User: What is the target, and where does the antibody sit on it?

Target sequence: MIIFEATIKENGIGGWFLELKDTTSQRVENCEDLKEFSETIEKMGLDYGGHVDEVKWIVDENVPQKHIVEVKEQMAKIQKELFNDSND

Starting antibody Fv: VH: EVQLVQSGAEVKKPGASVKVSCKASGYISVFLYIHWVRQAPGQGLEWIGGINPKSGRAVYRRKFQGRVTMTADTSTSTVYMELSSLRSEDTAVYYCARTFLTPYFDVWGQGTLVTVSS VL: DVQVTQSPSSLSASVGDRVTITCRSSQSLQDKRVLFGLSWYLHKPGKAPQLLIYETSTRASGVPDRFSGSGSGTDFTLTISSLQPEDFATYYCMQYDDLTFTFGQGTKVEIK

A model of the two together, with the target as the first chain:
């Protein structure tokens, strides 16, 4: 089983970032927003030929609900942009 | 507006197989999965399994392991579900549905009625 | 396998009523920091199911604010604050755990 972990973390200056971890290789990439995250995770998944079994989403300790909401909003926005660009 | 478009209704005899298609227009990702969910008459929704169309990797619910095969044709953006050794209790509407990065079915096909009768 | 039980199996209500549907999972997520475990769907005969709520309480795009979700551990609820004519349907919760998707048995909401 190949599992990636996406962890929402505080950036120490009032914002957040996503820590993307490949739990097999222990590779870690820090992403500042969902656009960077979506590009980075696709690239990392292609290193396995697309055979990644699960993306597990985790909220780090002391992440305020406001930031969780912002992540979900950016996720919905990126999904809309990705699928709209493909559909013309 | 993304759509999943499924093949038409099927009538089969017990012991036969059925192959249902689902065409997924739009963006393809190593984290996009097409799932199959069915509803038998008078019953609830039941997840069967899912496939990544880009990699061809499939996961099946244990109940269906050995009777279901999911495949993908990336050139046509189409996934297939084949269910073998059909029984009358396999009569159902079969839906395809999409997940992307998160485990929620946000886009659904229109459904395909499969009737298994003697 | 995870088992997911909804209650009630059916209910009758009038337009404007407050409706509450519960969902109980046989397994609890022990790590409360893990996201994306439970969702709610609406299903009408002859139509595809529709996502209403994901991650326990987050409304999907275009879902009216009369729909709300809550819960934790093994116990979850869907609430319709003021039932509308278009809300008569069957509602399903769905638990994701360990690559497996498990629906509740459904709750049919009928007009009184």
């Amino acid at each position: 089983m190949i599992i990636f972990e996406a962890t929402i973390k505080e950036n120490g200056i009032g914002g957040w970032f996503l820590e993307l971890k490949d739990t097999t290789s222990q590779r870690v990439e820090n992403c500042e927003d969902l656009k960077e995250f979506s590009e980075t995770i696709e690239k990392m998944g292609l290193d396995y030929g697309g055979h990644v079994d699960e993306v597990k989403w985790i909220v780090d300790e002391n992440v305020p609900q406001k930031h969780i909401v912002e992540v979900k909003e950016q996720m919905a926005k990126i999904q809309k942009e990705l699928f709209n660009d493909s559909n013309d | 507006e993304v759509q999943l478009v499924q093949s038409g209704a099927e009538v089969k005899k017990p012991g036969a197989s059925v192959k249902v298609s689902c065409k997924a227009s739009g963006y393809i990702s190593v984290f996009l999965y097409i799932h199959w969910v069915r509803q038998a008459p008078g019953q609830g929704l039941e997840w069967i399994g899912g496939i990544n169309p880009k990699s061809g990797r499939a996961v099946y619910r244990r109940k269906f392991q050995g009777r279901v095969t999911m495949t993908a044709d990336t050139s046509t953006s189409t996934v297939y579900m084949e269910l073998s050794s059909l029984r009358s209790e396999d009569t159902a509407v079969y839906y395809c549905a999409r997940t992307f990065l998160t485990p929620y079915f946000d886009v659904w096909g229109q459904g395909t009625l499969v009737t298994v009768s003697s | 396998d995870v088992q997911v039980t909804q209650s009630p199996s059916s209910l009758s209500a009038s337009v404007g009523d407050r409706v509450t549907i519960t969902c109980r999972s046989s397994q609890s997520l022990q790590d409360k920091r893990v996201l994306f475990g439970l969702s709610w769907y609406l299903h009408k005969p002859g139509k595809a199911p529709q996502l209403l709520i994901y991650e326990t309480s987050t409304r999907a795009s275009g879902v009216p604010d009369r729909f709300s979700g809550s819960g934790s551990g093994t116990d979850f609820t869907l609430t319709i604050s003021s039932l509308q004519p278009e809300d008569f349907a069957t509602y399903y919760c769905m638990q994701y755990d360990d690559l497996t998707f498990t629906f509740g048995q459904g709750t049919k909401v009928e007009i009184k």

Expert: The target is a DUF1902 domain-containing protein from Malaciobacter. Its site spans a helix bearing Ile41 and Glu42, a loop and strand running from Gly50 to Val59, and a helical stretch from Lys72 to Phe83. Numbering is sequential along each chain, not by an antibody scheme. All structures and outcomes here are computed, not measured.

User: What happens with heavy-chain p.Tyr27Met and light-chain p.Thr58Glu?

Expert: This design is a far poorer predicted binder than the start, which remains the incumbent. Heavy-chain Tyr27 originally lies against target Leu82 and Phe83, while light-chain Thr58 hydrogen-bonds to target Lys72. The variant cannot be placed reliably, so there are no new contacts to show which change is responsible.

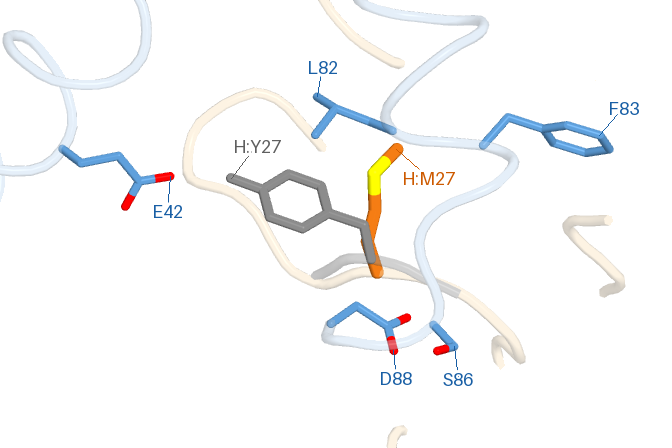
Heavy-chain p.Tyr27Met, with the old side chain gray, the new one orange, and target residues including Leu82, Phe83 and Ser86 blue. These views use one predicted model apiece and draw its polar contacts as dashes; only those that persist from model to model count as bonds in the text.

User: How about heavy-chain p.Gly26Thr with p.Tyr27Ile?

Expert: The pair is predicted to weaken binding greatly and is dropped. In the incumbent, heavy-chain Gly26 grazes target Ser86, with which heavy-chain Tyr27 makes a backbone hydrogen bond. Adjacent beta-branched residues might restrict this loop's shape, but no dependable structure emerges to support that inference.

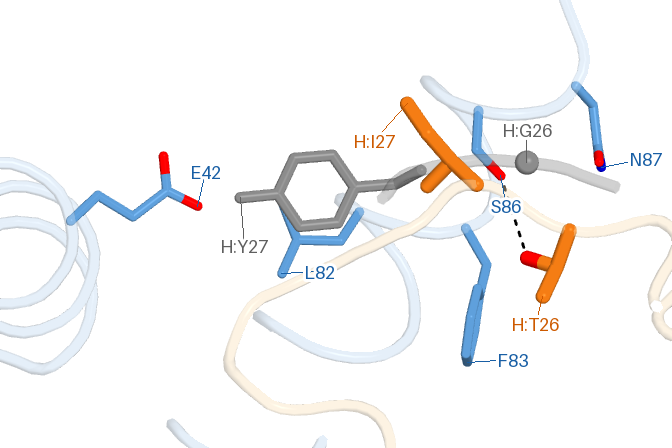
Heavy-chain p.Gly26Thr and p.Tyr27Ile beside target Leu82, Phe83 and Ser86.

User: And heavy-chain p.Tyr27Arg with p.Lys54Arg?

Expert: That gives a poorer predicted binder, so the start stays. Heavy-chain Arg27 forms a salt bridge with target Asp85 but gives up tyrosine's contacts with Leu82, Phe83 and Ser86. Heavy-chain Arg54 preserves lysine's bridge to target Glu42. Packing against target Gly45 and Met75 also disappears, and the new charge pair may not repay these wider losses.

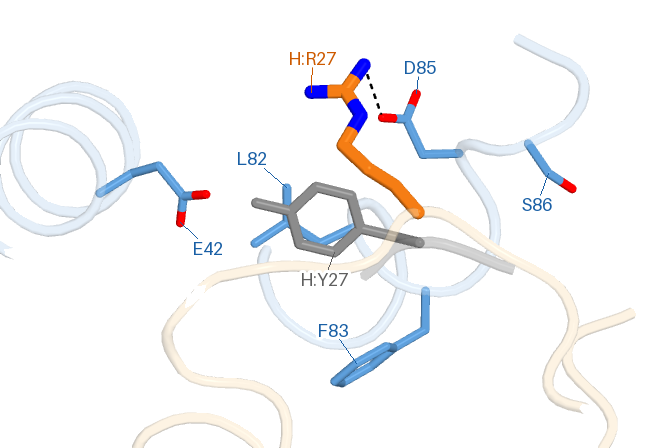
Heavy-chain p.Tyr27Arg with target Leu82, Phe83 and Asp85.

User: What does light-chain p.Leu99Gly do?

Expert: It is predicted to weaken binding sharply, and the incumbent stands. The leucine rests against target Met1 and Glu54; with glycine, the antibody's position becomes uncertain. Removing the side chain probably costs useful packing and may also loosen the loop.

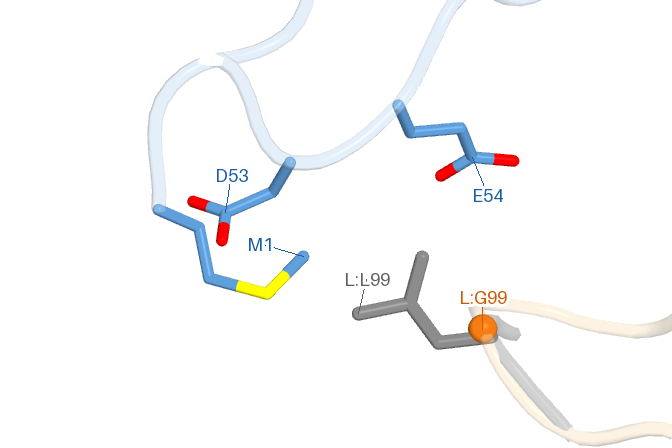
Light-chain p.Leu99Gly, overlaid on the earlier design's pose, with target Met1, Asp53 and Glu54.

User: What about heavy-chain p.Phe31Tyr?

Expert: The result is a much poorer predicted binder and is set aside. The phenylalanine nestles among target Phe4, Ile41, Gly45, Val52 and Val55. Tyrosine lengthens the side chain by a hydroxyl, for which this nonpolar patch may lack room, though the variant has no trustworthy placement in which to check.

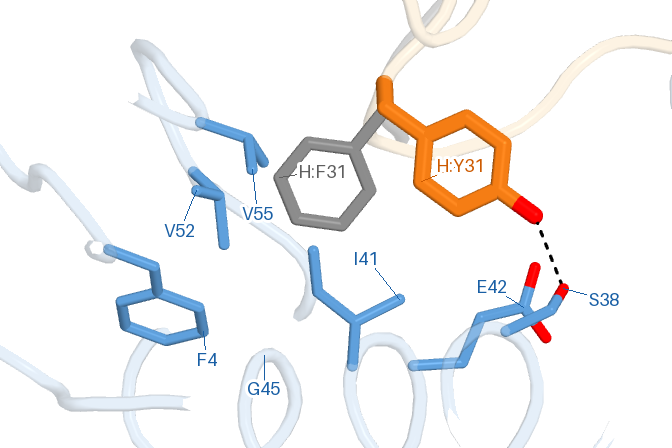
Heavy-chain p.Phe31Tyr among target Phe4, Ile41, Val52 and Val55.

User: How do light-chain p.Arg33Leu and p.Leu99Asn fare?

Expert: They are predicted to weaken binding substantially, and neither is kept. Light-chain Arg33 pairs its backbone with target Val59 and forms a salt bridge with Asp60, which leucine cannot do. Asparagine meanwhile puts a polar amide where light-chain Leu99 meets target Met1. Either loss could matter, and the modelled complex is too uncertain to separate them.

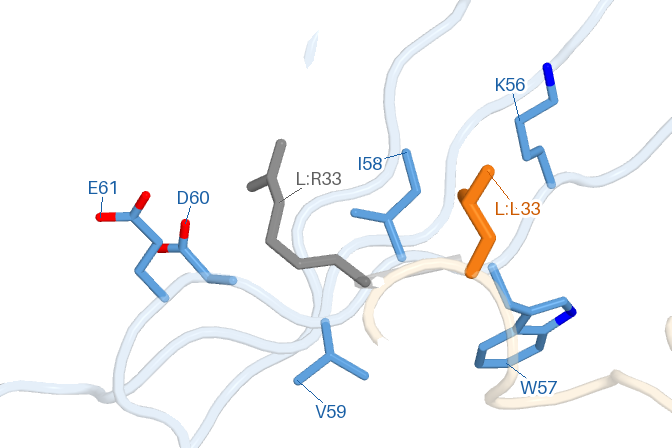
Light-chain p.Arg33Leu, overlaid on the earlier design's pose, with target Ile58, Val59 and Asp60.

User: And heavy-chain p.Phe31Ile?

Expert: This is a better predicted binder and becomes the incumbent. Isoleucine keeps contact with target Ile41 and Val52 while relinquishing the ring's other partners. Next door, heavy-chain Val30 gains packing and a backbone-to-backbone hydrogen bond with target Val52, although heavy-chain Ser55 loses its bond to target Gly50. The smaller side chain plausibly lets the backbones settle together.

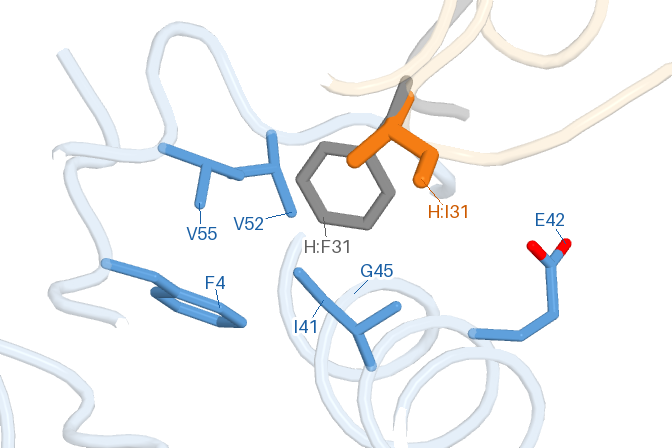
Heavy-chain p.Phe31Ile among target Phe4, Ile41, Val52 and Val55.

User: What comes of heavy-chain p.Ser29Pro?

Expert: Proline is predicted to weaken binding, so serine stays. The change trades a hydrogen bond to target Glu42 for contact with Phe83, and heavy-chain Val30 loses its new backbone bond to target Val52. Proline has no hydroxyl and constrains the backbone, which may explain both losses.

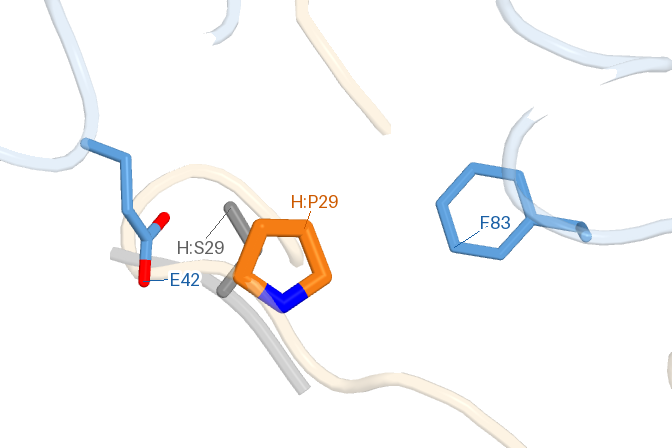
Heavy-chain p.Ser29Pro with target Glu42 and Phe83.

User: What about heavy-chain p.Phe100Glu with light-chain p.Tyr54Ser and p.Thr58Trp?

Expert: Together they make a far poorer predicted binder, and the incumbent holds. Heavy-chain Glu100 still meets target Gln79, Leu82 and Phe83, but loses a backbone hydrogen bond to Gln79 and brings a charge onto a largely greasy surface. Light-chain Trp58 leans on target Lys72 and Glu73 without threonine's hydrogen bond to Lys72, and light-chain Ser54 loses tyrosine's faint contact with that lysine. Burying the carboxylate is a plausible cost, though no change is isolated.

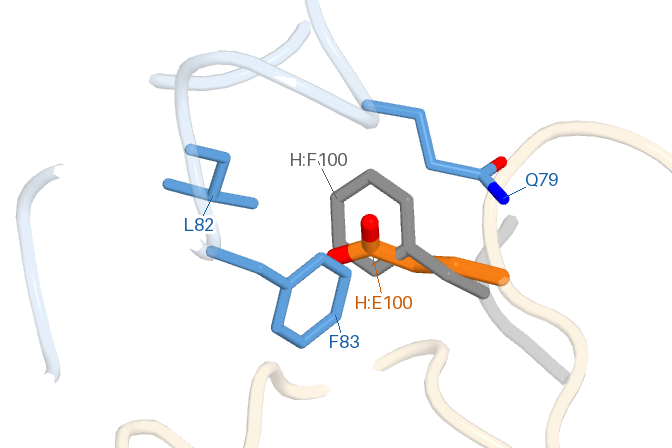
Heavy-chain p.Phe100Glu against target Gln79, Leu82 and Phe83.

User: How about heavy-chain p.Tyr104Gln with light-chain p.Phe36Met?

Expert: This pair is predicted to strengthen binding, and both changes join the incumbent. Heavy-chain Gln104 brushes target Gln79, where tyrosine has no lasting contact, and light-chain Met36 gives up phenylalanine's glancing contacts with target Val55 and Trp57. That explains little, so the benefit may be indirect. Heavy-chain Tyr27, Val30 and Phe100 gain contacts with target Glu42, Ile41 and Ile78 respectively, although heavy-chain Lys54 loses its salt bridge to target Glu42.

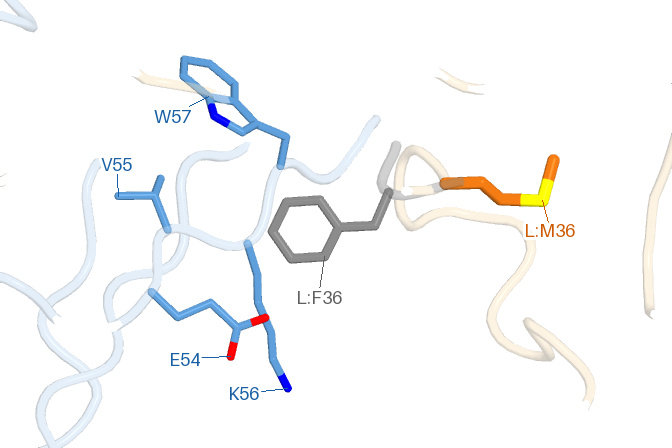
Light-chain p.Phe36Met near target Val55, Lys56 and Trp57.

User: What do heavy-chain p.Ser55Asp and light-chain p.Arg33Lys do?

Expert: They yield a poorer predicted binder and are discarded. Heavy-chain Asp55 retains serine's contacts with target Gly50 and His51, including the hydrogen bond to the histidine. Light-chain Lys33 only skims the target strand, losing arginine's packing against Ile58 and its backbone bond to Val59. That looser pairing may be the cost, even though the charge is conserved, but the aspartate could also contribute.

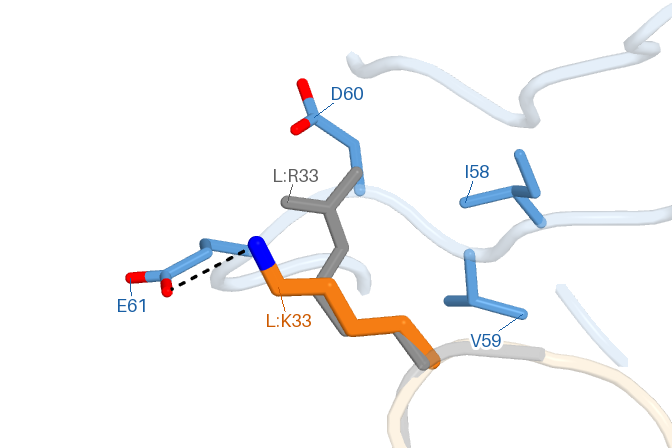
Light-chain p.Arg33Lys beside target Ile58, Val59 and Asp60.

User: And heavy-chain p.Ser29Arg and p.Ser55Ile with light-chain p.Leu99Asp?

Expert: These are predicted to weaken binding severely, leaving the incumbent in place. They remove the serine hydroxyls that bond to target Glu42 and His51, and put an acid where light-chain Leu99 touches target Met1 and Asp53. Repulsion from Asp53 is conceivable, but no reliable complex shows it. Replacing this leucine with glycine or asparagine also accompanies a large predicted loss.

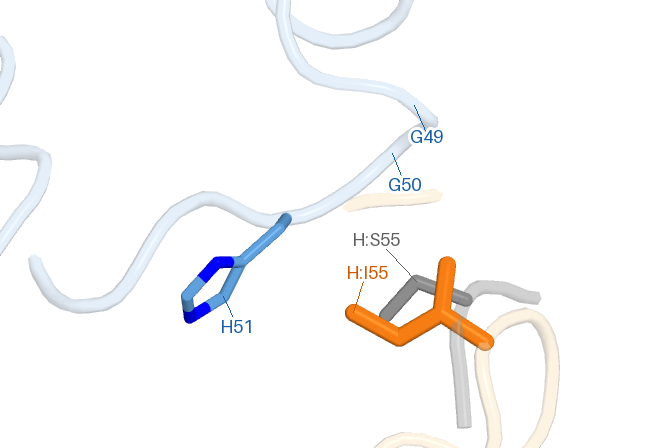
Heavy-chain p.Ser55Ile beside target Gly49, Gly50 and His51.

User: What happens with heavy-chain p.Thr102Ser plus light-chain p.Arg33Gly and p.Leu35Ile?

Expert: Predicted binding is about the same, so the incumbent is retained. Heavy-chain Ser102 keeps the hydrogen bond to target Gln79 but stops touching Trp57. Light-chain Gly33 loses contact with target Ile58 yet holds the backbone bond to Val59, and light-chain Ile35 reproduces leucine's contacts with target Trp57 and Val59. Set beside the lysine variant, this suggests that backbone pairing matters more than charge at light-chain position 33, though a new salt bridge from light-chain Lys32 to target Glu61 may compensate.

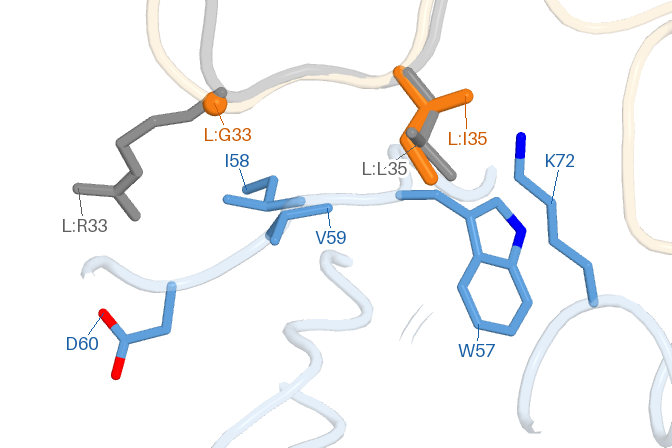
Light-chain p.Leu35Ile and p.Arg33Gly along target Trp57, Ile58, Val59 and Asp60.

User: How does heavy-chain p.Ile31Thr fare with light-chain p.Leu35Met and p.Ser57Asp?

Expert: The combination is a better predicted binder and takes over as the incumbent. Heavy-chain Thr31 still touches target Ile41 and Val52, and light-chain Met35 preserves the backbone bond to target Trp57 and the packing against Trp57 and Val59. Light-chain Asp57 turns an unengaged position into a salt bridge with target Lys72, while light-chain Ser61 gains a hydrogen bond to target Lys80. Heavy-chain Leu101 loses some packing. The added charge pair is an appealing explanation, but the three changes are only seen together.

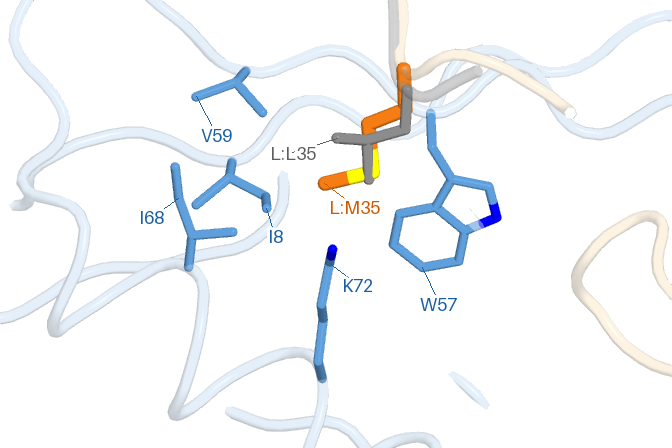
Light-chain p.Leu35Met with target Ile8, Trp57, Val59 and Ile68.

User: What about heavy-chain p.Tyr27Ala, p.Arg57Gln and p.Val59Asn?

Expert: They leave predicted binding essentially unchanged and are not adopted. Heavy-chain Ala27 gives up contact with target Phe83, heavy-chain Gln57 stays against target His51 without the salt bridge to Asp53, and heavy-chain Asn59, like valine, hardly reaches target Asp53. The hydrogen bond to target Lys80 also goes. Both the tyrosine ring and that salt bridge seem dispensable here, which cautions against blaming the earlier paired changes on losing the ring alone.

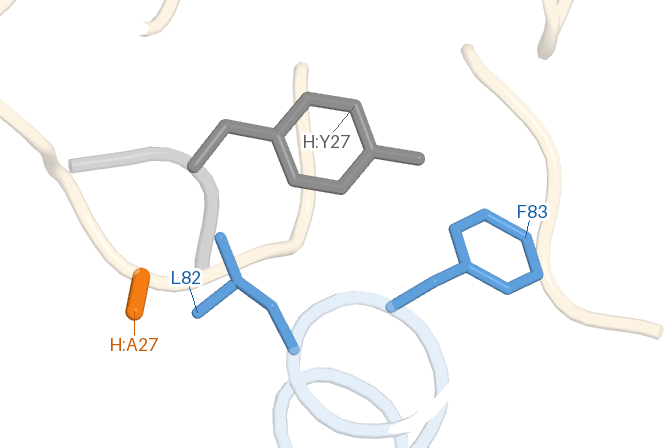
Heavy-chain p.Tyr27Ala beside target Leu82 and Phe83.

User: Which design comes out best overall?

Expert: It is the one carrying heavy-chain p.Phe31Thr and p.Tyr104Gln with light-chain p.Leu35Met, p.Phe36Met and p.Ser57Asp. It is a far better predicted binder than the start, and its interface is modelled with confidence.

Final antibody Fv: VH: EVQLVQSGAEVKKPGASVKVSCKASGYISVTLYIHWVRQAPGQGLEWIGGINPKSGRAVYRRKFQGRVTMTADTSTSTVYMELSSLRSEDTAVYYCARTFLTPQFDVWGQGTLVTVSS VL: DVQVTQSPSSLSASVGDRVTITCRSSQSLQDKRVMMGLSWYLHKPGKAPQLLIYETDTRASGVPDRFSGSGSGTDFTLTISSLQPEDFATYYCMQYDDLTFTFGQGTKVEIK

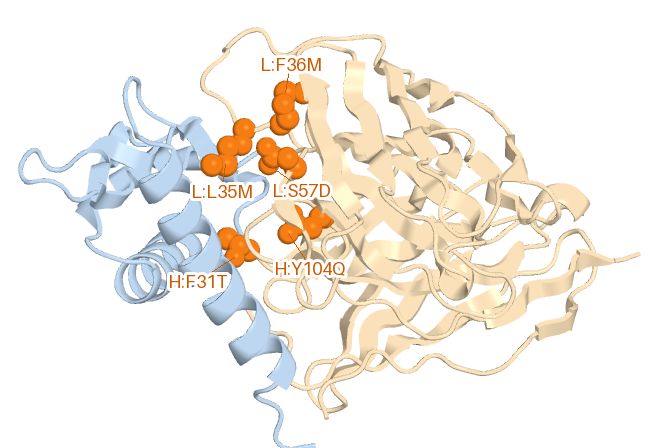
The whole final complex, with the target pale blue, the antibody pale orange, and side chains that differ from the start as orange spheres.

User: So what does this target want from a binder?

Expert: The predictions favor backbone hydrogen bonds along the target's loop and strand: heavy-chain Val30 to target Val52, heavy-chain Leu101 and light-chain position 35 to target Trp57, and light-chain position 33 to target Val59. Heavy-chain position 31 suits a compact, branched isoleucine or threonine, while light-chain position 35 accepts leucine, isoleucine or methionine.

They also favor nonpolar packing, with light-chain Leu99 against target Met1 and, less certainly, heavy-chain Phe100 against target Ile78 and Leu82. In the best design, target Lys72 meets acidic and hydroxyl partners in light-chain Glu55, Asp57 and Thr58, and target Glu42 takes a hydrogen bond from heavy-chain Ser29.

The clearest things to avoid are tyrosine at heavy-chain position 31, proline at heavy-chain position 29 and glycine at light-chain position 99. Polar replacements for that leucine and an acid at heavy-chain position 100 also look unfavorable, although those predictions come only from combined changes.